The target is a DNA-binding protein from Collinsella: MCTQEHLDELRKAANEGRYSDIPNPLTAPEAAAIARRSRVTIARACQSGQLKASNTGTRWNVNRDSLLAYAGLI

The starting binder is an antibody Fv, numbered sequentially along its heavy (H:) and light (L:) chains: VH: EVQLVESGGGLVQPGGSLRLSCAASGFTSSYIFAHWVRQAPGKGLEWVASINTDELLTSYADSVKGRFTISADTSKNTAYLQMNSLRAEDTAVYYCARVREYEDGGTVYYDYNGLAYWGQGTLVTVSS VL: DIQMTQSPSSLSASVGDRVTITCRASQSISNYLAWYQQKPGKAPKLLIYSASSLQSGVPSRFSGSRSGTDFTLTISSLQPEDFATYYCQQTYRSPWTFGQGTKVEIK

Computed backbone of the complex, before any changes:
């Protein structure tokens, strides 16, 4: 279950450089929280190939390192 | 109270077309995350198609790819299934189903791991 | 595609019996499995999500468990209203396959 507390912890881990605490792959809400973007913006980036991702048919699986680079953290 | 109401079923000849609608009420989100699941007479459940407007994804069962199109109108909280090139084996009750939504911190999330809401179904009969 | 093999296909039981229905996934699906109950002429009803989580409003006599790729729905003490057909569904990835169903009939 995704919670705001979980998303806040991921954002904190990313900002502190604790990348091993960040799951791979990320869900769209998790990716959005880390990148400080909307979920729709993340979905569009996945569709266009700007983010490296796969999907289950209804949900994106976002590559963690691709997301961190996208957000300018690495 | 969440309600899903399917409509658009009926009798159609092979090769014909029908458009099913699934009108939702009681959801607070403007996003639509819906599935169509069908059941042929006396048979089990078969997933047909899904749409998630939050993540801009659609998917289809192999048996309907190229013939069926799922879509949504978020302003009407309504999902659609356009069914073309219908075959006898498409004869079934078609259910609309949706995942549970929940809110945390003012944001809507989904419980992806079950179809919590179902309509009562609409019958599609494909027969000469 | 992930195949869901459900067993038995049917069973007969008496009120008060403990009933167990099994569903096996053809590959790992983690805990992404749901159980549904369906009565004749009605839509399916979600009982269990995430393999073991009880849906709101579902009686506590229903429970779900997982061992690897084997999933079990248990009704601890069968009630008259529990005579129905039960389906599992994997919720891991598309196509979102269902088991073939288990019909629970009155003995």
């Amino acid at each position: 279950m995704c919670t705001q507390e979980h998303l806040d912890e991921l954002r904190k881990a990313a900002n502190e450089g604790r990348y091993s605490d960040i799951p791979n792959p990320l869900t769209a809400p998790e990716a959005a929280a880390i990148a400080r973007r909307s979920r729709v913006t993340i979905a569009r980036a996945c569709q266009s190939g700007q983010l490296k991702a796969s999907n289950t048919g209804t949900r994106w699986n976002v590559n963690r390192d691709s997301l961190l680079a996208y957000a300018g953290l690495i | 109270e969440v309600q899903l109401v399917e409509s658009g079923g009926g009798l159609v000849q092979p090769g014909g077309s029908l458009r099913l609608s699934c009108a939702a009420s009681g959801f607070t989100s403007s996003y639509i995350f819906a599935h169509w699941v069908r059941q042929a007479p006396g048979k089990g459940l078969e997933w047909v198609a899904s749409i998630n407007t939050d993540e801009l994804l659609t998917s289809y069962a192999d048996s309907v790819k190229g013939r069926f199109t799922i879509s949504a109108d978020t302003s009407k909280n309504t999902a659609y299934l356009q069914m073309n090139s219908l075959r006898a084996e498409d004869t079934a009750v078609y259910y609309c189903a949706r995942v549970r939504e929940y809110e945390d911190g003012g944001t809507v999330y989904y419980d992806y791991n079950g179809l919590a809401y179902w309509g009562q179904g609409t019958l599609v009969t494909v027969s000469s | 595609d992930i195949q869901m093999t459900q067993s038995p296909s049917s069973l007969s039981a008496s009120v008060g019996d403990r009933v167990t229905i099994t569903c096996r996934a053809s590959q790992s699906i983690s805990n992404y499995l749901a159980w549904y109950q369906q009565k004749p002429g009605k839509a399916p009803k979600l009982l269990i999500y995430s393999a073991s989580s009880l849906q709101s409003g579902v009686p506590s006599r229903f429970s779900g468990s997982r061992s690897g790729t084997d999933f079990t729905l248990t009704i601890s003490s069968l009630q008259p209203e529990d005579f129905a057909t039960y389906y599992c569904q994997q919720t891991y990835r598309s196509p979102w396959t269902f088991g073939q169903g288990t019909k629970v009939e009155i003995k």

Every structure, gain, loss and tie below is computed rather than measured.

## Design 1: CDR-H2

If H:D54R + H:L57H goes ahead, the baseline, for now the starting antibody, is predicted to remain by far the better binder. No reliable pose emerges. H:D54 forms a salt bridge with R39 (target residues have no prefix), so arginine probably brings repulsion. Histidine also replaces a leucine nestled against the target's N55 and G57 through W60.

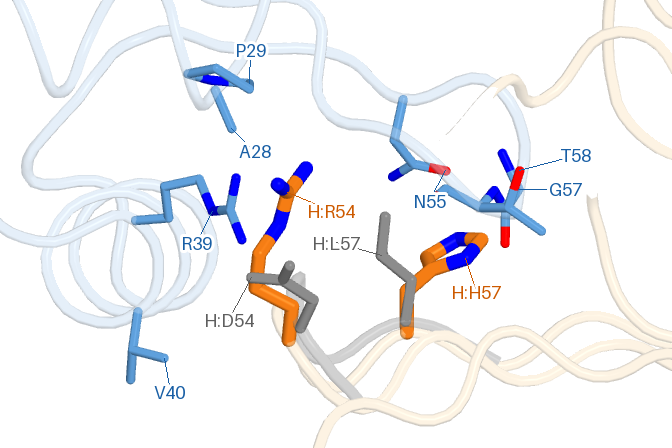
H:L57H + H:D54R overlaid on the baseline pose near R39, N55, G57 and T58, with old side chains gray, new ones orange and target residues blue. In every panel, a dashed line is a polar contact in that particular model; the discussion ignores those that don't recur across predictions.

## Design 2: CDR-H2 and CDR-H3

Next comes H:L57F + H:Y109L, which is predicted to underperform the baseline badly, with no dependable pose. Phenylalanine may be too bulky for the H:L57 site. Leucine at H:109 gives up a ring that rests on C2, L7 and P29, and a hydrogen bond to Q4.

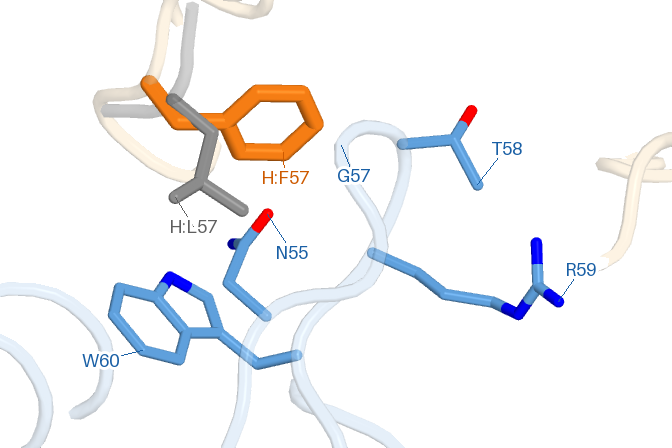
H:L57F beside N55 and G57 through W60.

## Design 3: Neighbors in CDR-H3

The H:T107D + H:V108Y variant probably binds better, according to the prediction, and becomes the baseline. H:108 keeps its backbone hydrogen bond to R39, H:107 goes from brushing R39 to brushing Q4, and H:L56 gains contact with V40. These small shifts don't clearly explain the gain, though later models of the baseline show H:D107 in a salt bridge with R39.

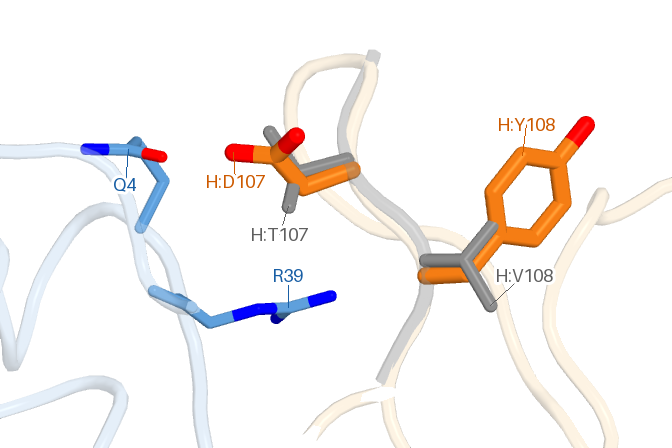
H:V108Y + H:T107D with Q4 and R39.

## Design 4: Both CDR3 loops

It seems from the prediction that H:Y102I + L:R93Y is very unfavorable to binding. The pose is uncertain. H:Y102 lies against M1 and C2 and hydrogen-bonds to the C2 backbone, which an isoleucine side chain cannot do. A rigid ring may also fit T56 less well than flexible L:R93.

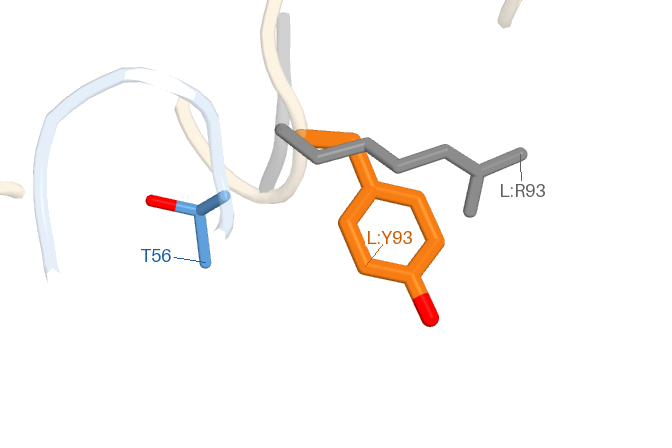
L:R93Y overlaid on the baseline pose beside T56.

## Design 5: Around T56 to R59

With H:S59N + H:Y112E + L:R93T, the baseline is expected to stay far ahead. No convincing pose is found. The replaced residues all meet one target loop: H:S59 hydrogen-bonds to the G57 backbone, H:Y112 rests on R59 and L:R93 on T56. Changing them together may spoil that fit.

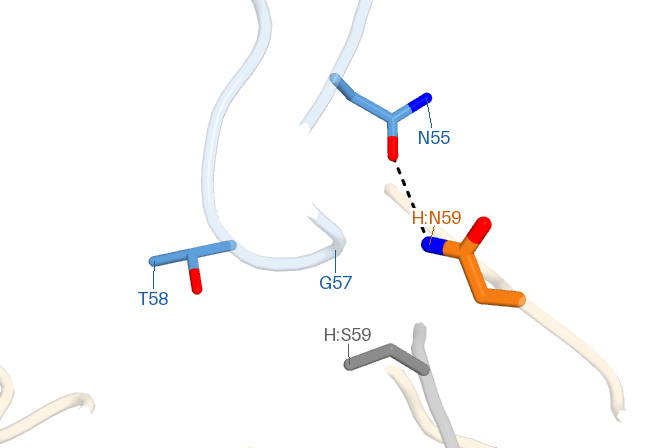
H:S59N near N55, G57 and T58.

## Design 6: Across three loops

Here the binder carries H:Y31L + H:D104Q + L:S94L and is predicted to fall far below the baseline. H:31 still grazes R39, and glutamine preserves H:104's contacts with T3 and Q4. L:L94, however, trades a backbone-to-backbone hydrogen bond with T56 for packing on G57 and T58. Packing also disappears between H:N52 and T58, H:L56 and V40, and L:R93 and T56, suggesting that the larger side chain unsettles the interface.

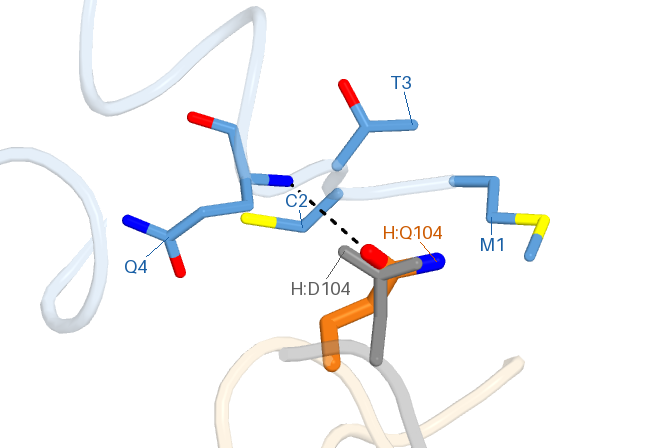
H:D104Q beside M1 through Q4.

## Design 7: CDR-L3

The L:Y92K + L:R93K + L:W96F variant is predicted to bind better, and all three replacements join the baseline. L:92 still brushes T56 but no longer R59, and L:K93 packs on T56 as arginine did. L:F96 keeps T58 while letting go of T56. The smaller ring may sit more comfortably, but no new contact accounts for the gain.

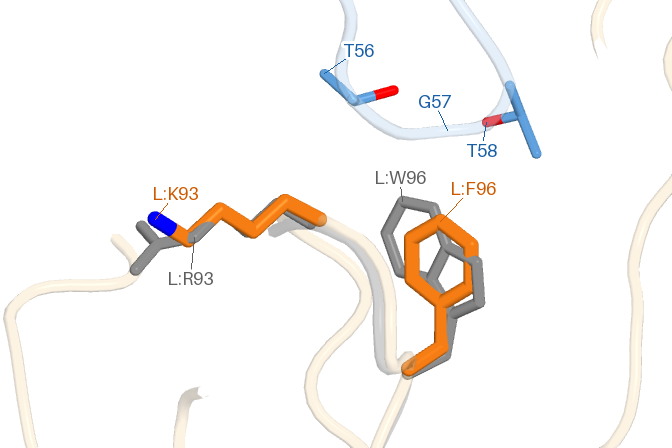
L:W96F + L:R93K against T56, G57 and T58.

## Design 8: CDR-H1 and CDR-H3

In the baseline, H:F33L + H:G105P + H:Y112Q appears unfavorable to predicted binding. Leucine scarcely reaches T58, where phenylalanine packed. Proline skims L7 and P29 as well as Q4, and H:Q112 hydrogen-bonds to R59 instead of packing on it. The pose shifts, with H:Y102 leaving M1 and C2 for R39. New contacts with W60 and T27 apparently don't compensate.

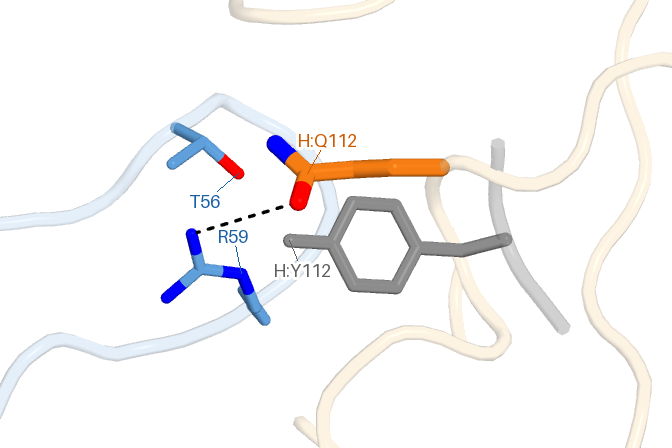
H:Y112Q near T56 and R59.

## Design 9: Moving an aspartate

If H:D104V + H:Y112D goes ahead, the baseline is predicted to be roughly matched, so it stays. Valine packs on T3 and Q4 but loses the hydrogen bond to Q4's backbone, while H:D112 swaps packing for a salt bridge with R59. H:Y110 adds a backbone hydrogen bond to R59, and H:Y109 gains R39 but loses L7. Gains and losses may cancel.

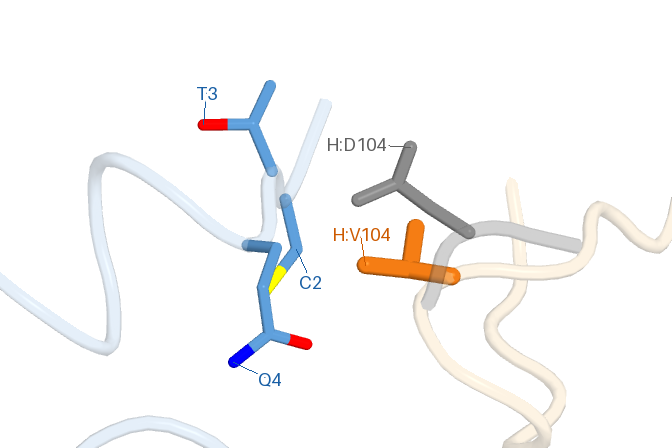
H:D104V beside C2, T3 and Q4.

## Design 10: Revisiting H:107 and L:96

This binder carries H:D107Q + L:F96S and underperforms the baseline in the prediction. Neutral glutamine only grazes R39, where aspartate made a salt bridge. Serine is apparently too small to reach T58, and H:N52 stops packing there too. A new backbone hydrogen bond from L:K92 to R59 seems insufficient to offset this.

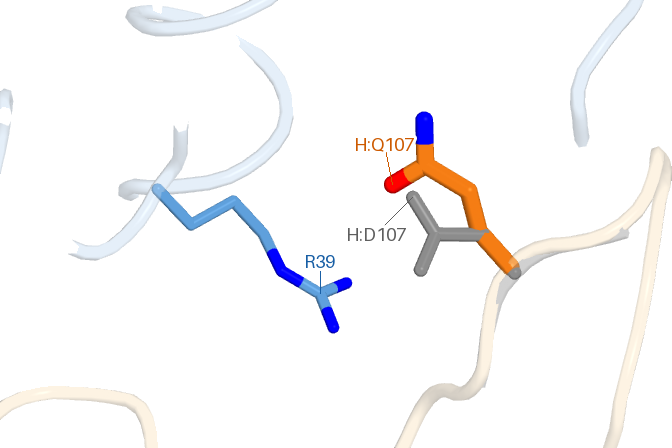
H:D107Q next to R39.

## Design 11: Charges in CDR-H2

The H:E55R + H:T58E + L:S94A variant is expected to bind far worse. H:R55 keeps its backbone hydrogen bond to W60 but loses the one glutamate's side chain made. It also puts positive charge near R39, whose salt bridge with H:D107 disappears. That repulsion is the likeliest cause, since H:58 still only brushes G57 and L:A94 retains the backbone bond to T56.

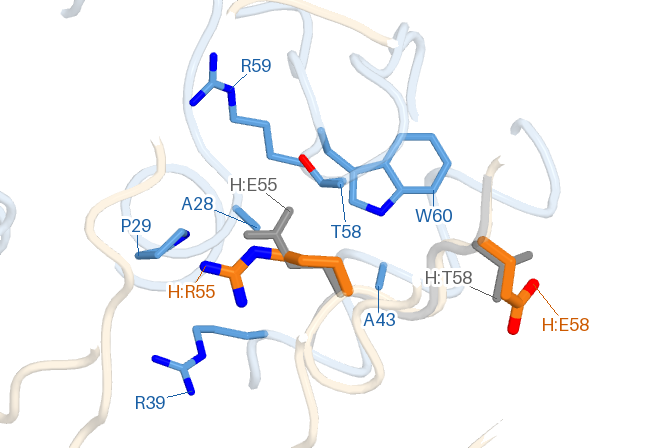
H:E55R + H:T58E near A28, P29, R39 and T58 through W60.

## Design 12: Two histidines

Modelling suggests that H:L56H + H:S59H is strongly unfavorable to binding, and it yields no trustworthy pose. H:L56 sits on V40, A43 and Q47, a largely nonpolar helix surface that may suit histidine poorly. At H:59, a ring could crowd the close approach serine makes to G57.

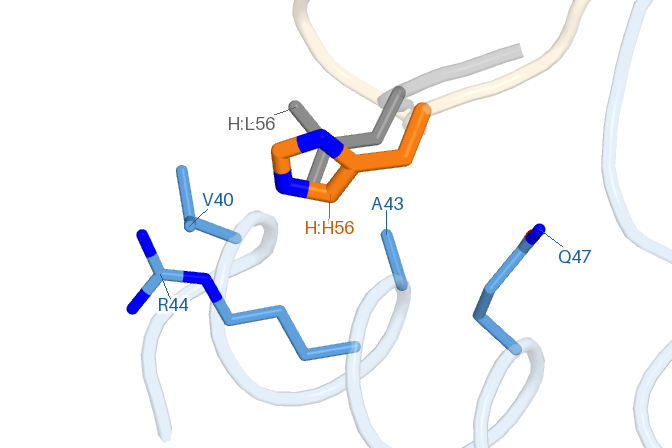
H:L56H against V40, A43, R44 and Q47.

## Design 13: Three glutamates

Should H:N52E + H:Y109E + H:Y112E go ahead, the baseline is predicted to remain much the stronger binder. The pose is unresolved. H:N52 normally hydrogen-bonds to the T58 backbone, and H:Y109 covers nonpolar C2, L7 and P29. Charge at these sites is more suspect than at H:112, where design 9 accommodated an aspartate.

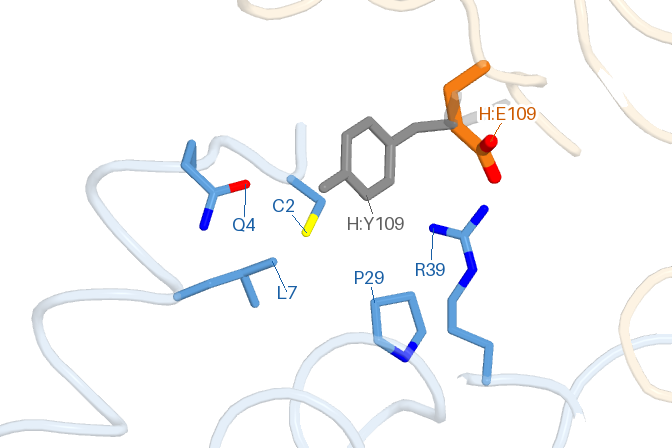
H:Y109E overlaid on the baseline pose near C2, L7, P29 and R39.

## Design 14: Aromatic rings

Now the binder carries H:L56F + H:Y102W + H:Y108H, and is predicted to trail the baseline by a wide margin. H:F56 extends its packing to R44 but loses the backbone hydrogen bond to Q47. H:W102 keeps M1 but drops the bond to C2. H:108 still holds R39 through its backbone, yet the neighboring H:D107 salt bridge goes. The larger rings may displace these polar contacts.

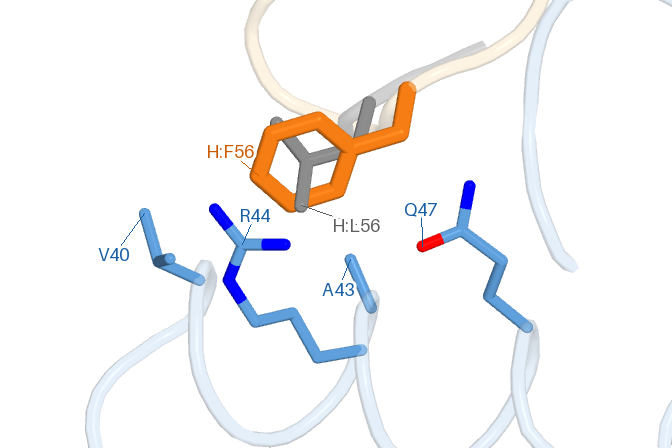
H:L56F against V40, A43, R44 and Q47.

## Design 15: H:57 and H:112

The H:L57G + H:Y112H variant binds much worse, going by the prediction. Glycine only skims G57 and T58, abandoning N55, R59 and W60. H:H112 both packs on and hydrogen-bonds to R59, so the missing leucine is the more plausible cause.

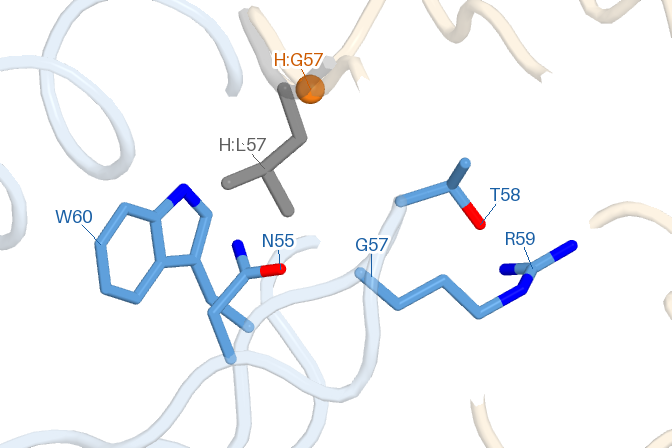
H:L57G beside N55 and G57 through W60.

## Design 16: Longer side chains in CDR-H2

It seems that H:S50H + H:D54E + H:L56W is highly unfavorable to predicted binding. No reliable pose forms. Each replacement adds bulk: histidine near T58, glutamate at the R39 salt bridge, and tryptophan against V40, A43 and Q47. Crowding is a reasonable guess.

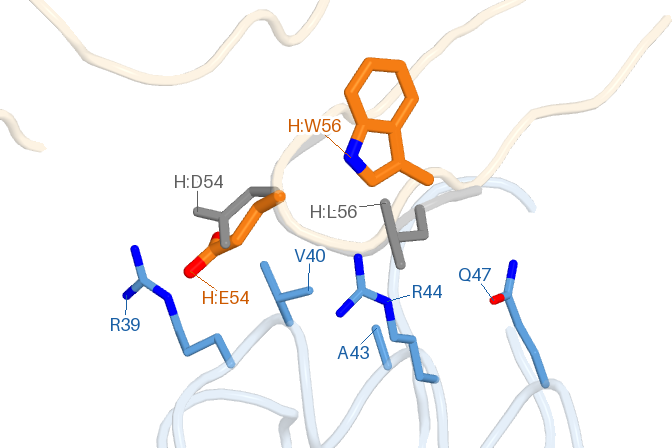
H:D54E + H:L56W overlaid on the baseline pose near R39, V40, A43, R44 and Q47.

## What this target wants

The best design comes from design 7. It combines H:T107D + H:V108Y with L:Y92K + L:R93K + L:W96F, has a confidently modelled interface, and is predicted to bind better than the start.

Its sequence is: VH: EVQLVESGGGLVQPGGSLRLSCAASGFTSSYIFAHWVRQAPGKGLEWVASINTDELLTSYADSVKGRFTISADTSKNTAYLQMNSLRAEDTAVYYCARVREYEDGGDYYYDYNGLAYWGQGTLVTVSS VL: DIQMTQSPSSLSASVGDRVTITCRASQSISNYLAWYQQKPGKAPKLLIYSASSLQSGVPSRFSGSRSGTDFTLTISSLQPEDFATYYCQQTKKSPFTFGQGTKVEIK

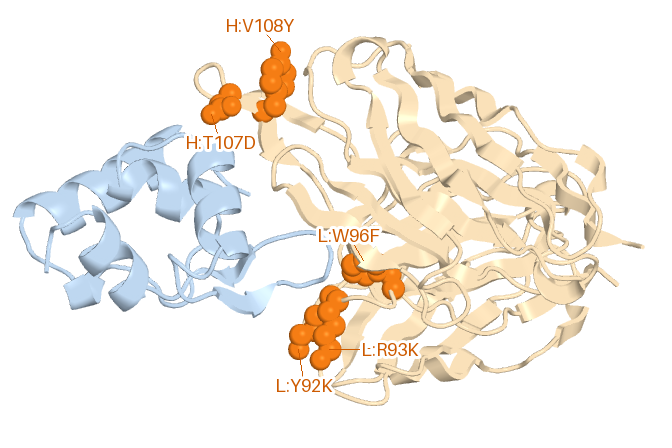
The final complex, with the target pale blue, the binder pale orange and side chains that differ from the start as orange spheres.

Every design changes several residues, so individual preferences are inferences. The predictions favor aspartates at H:54 and H:107 to pair with R39, and glutamate at H:55 to bond with the W60 backbone. They favor leucine at H:56, against the V40 to Q47 helix, and at H:57, against N55 and G57 through W60. Every design replacing either leucine fares far worse.

Around T56 to T58, they favor small polar residues at H:N52, H:S59 and L:S94, a long, flexible side chain at L:93, and rings at H:F33 and L:F96. Near the target's N-terminus, they favor tyrosines at H:102, on M1 and C2, and H:109, on C2, L7 and P29. H:104 and H:112 look more adaptable, at least when changed together.

The predictions argue against positive charge near R39, extra bulk in CDR-H2, shrinking the side chains that pack on T58, and trading hydrogen bonds with the target's backbone for more surface contact.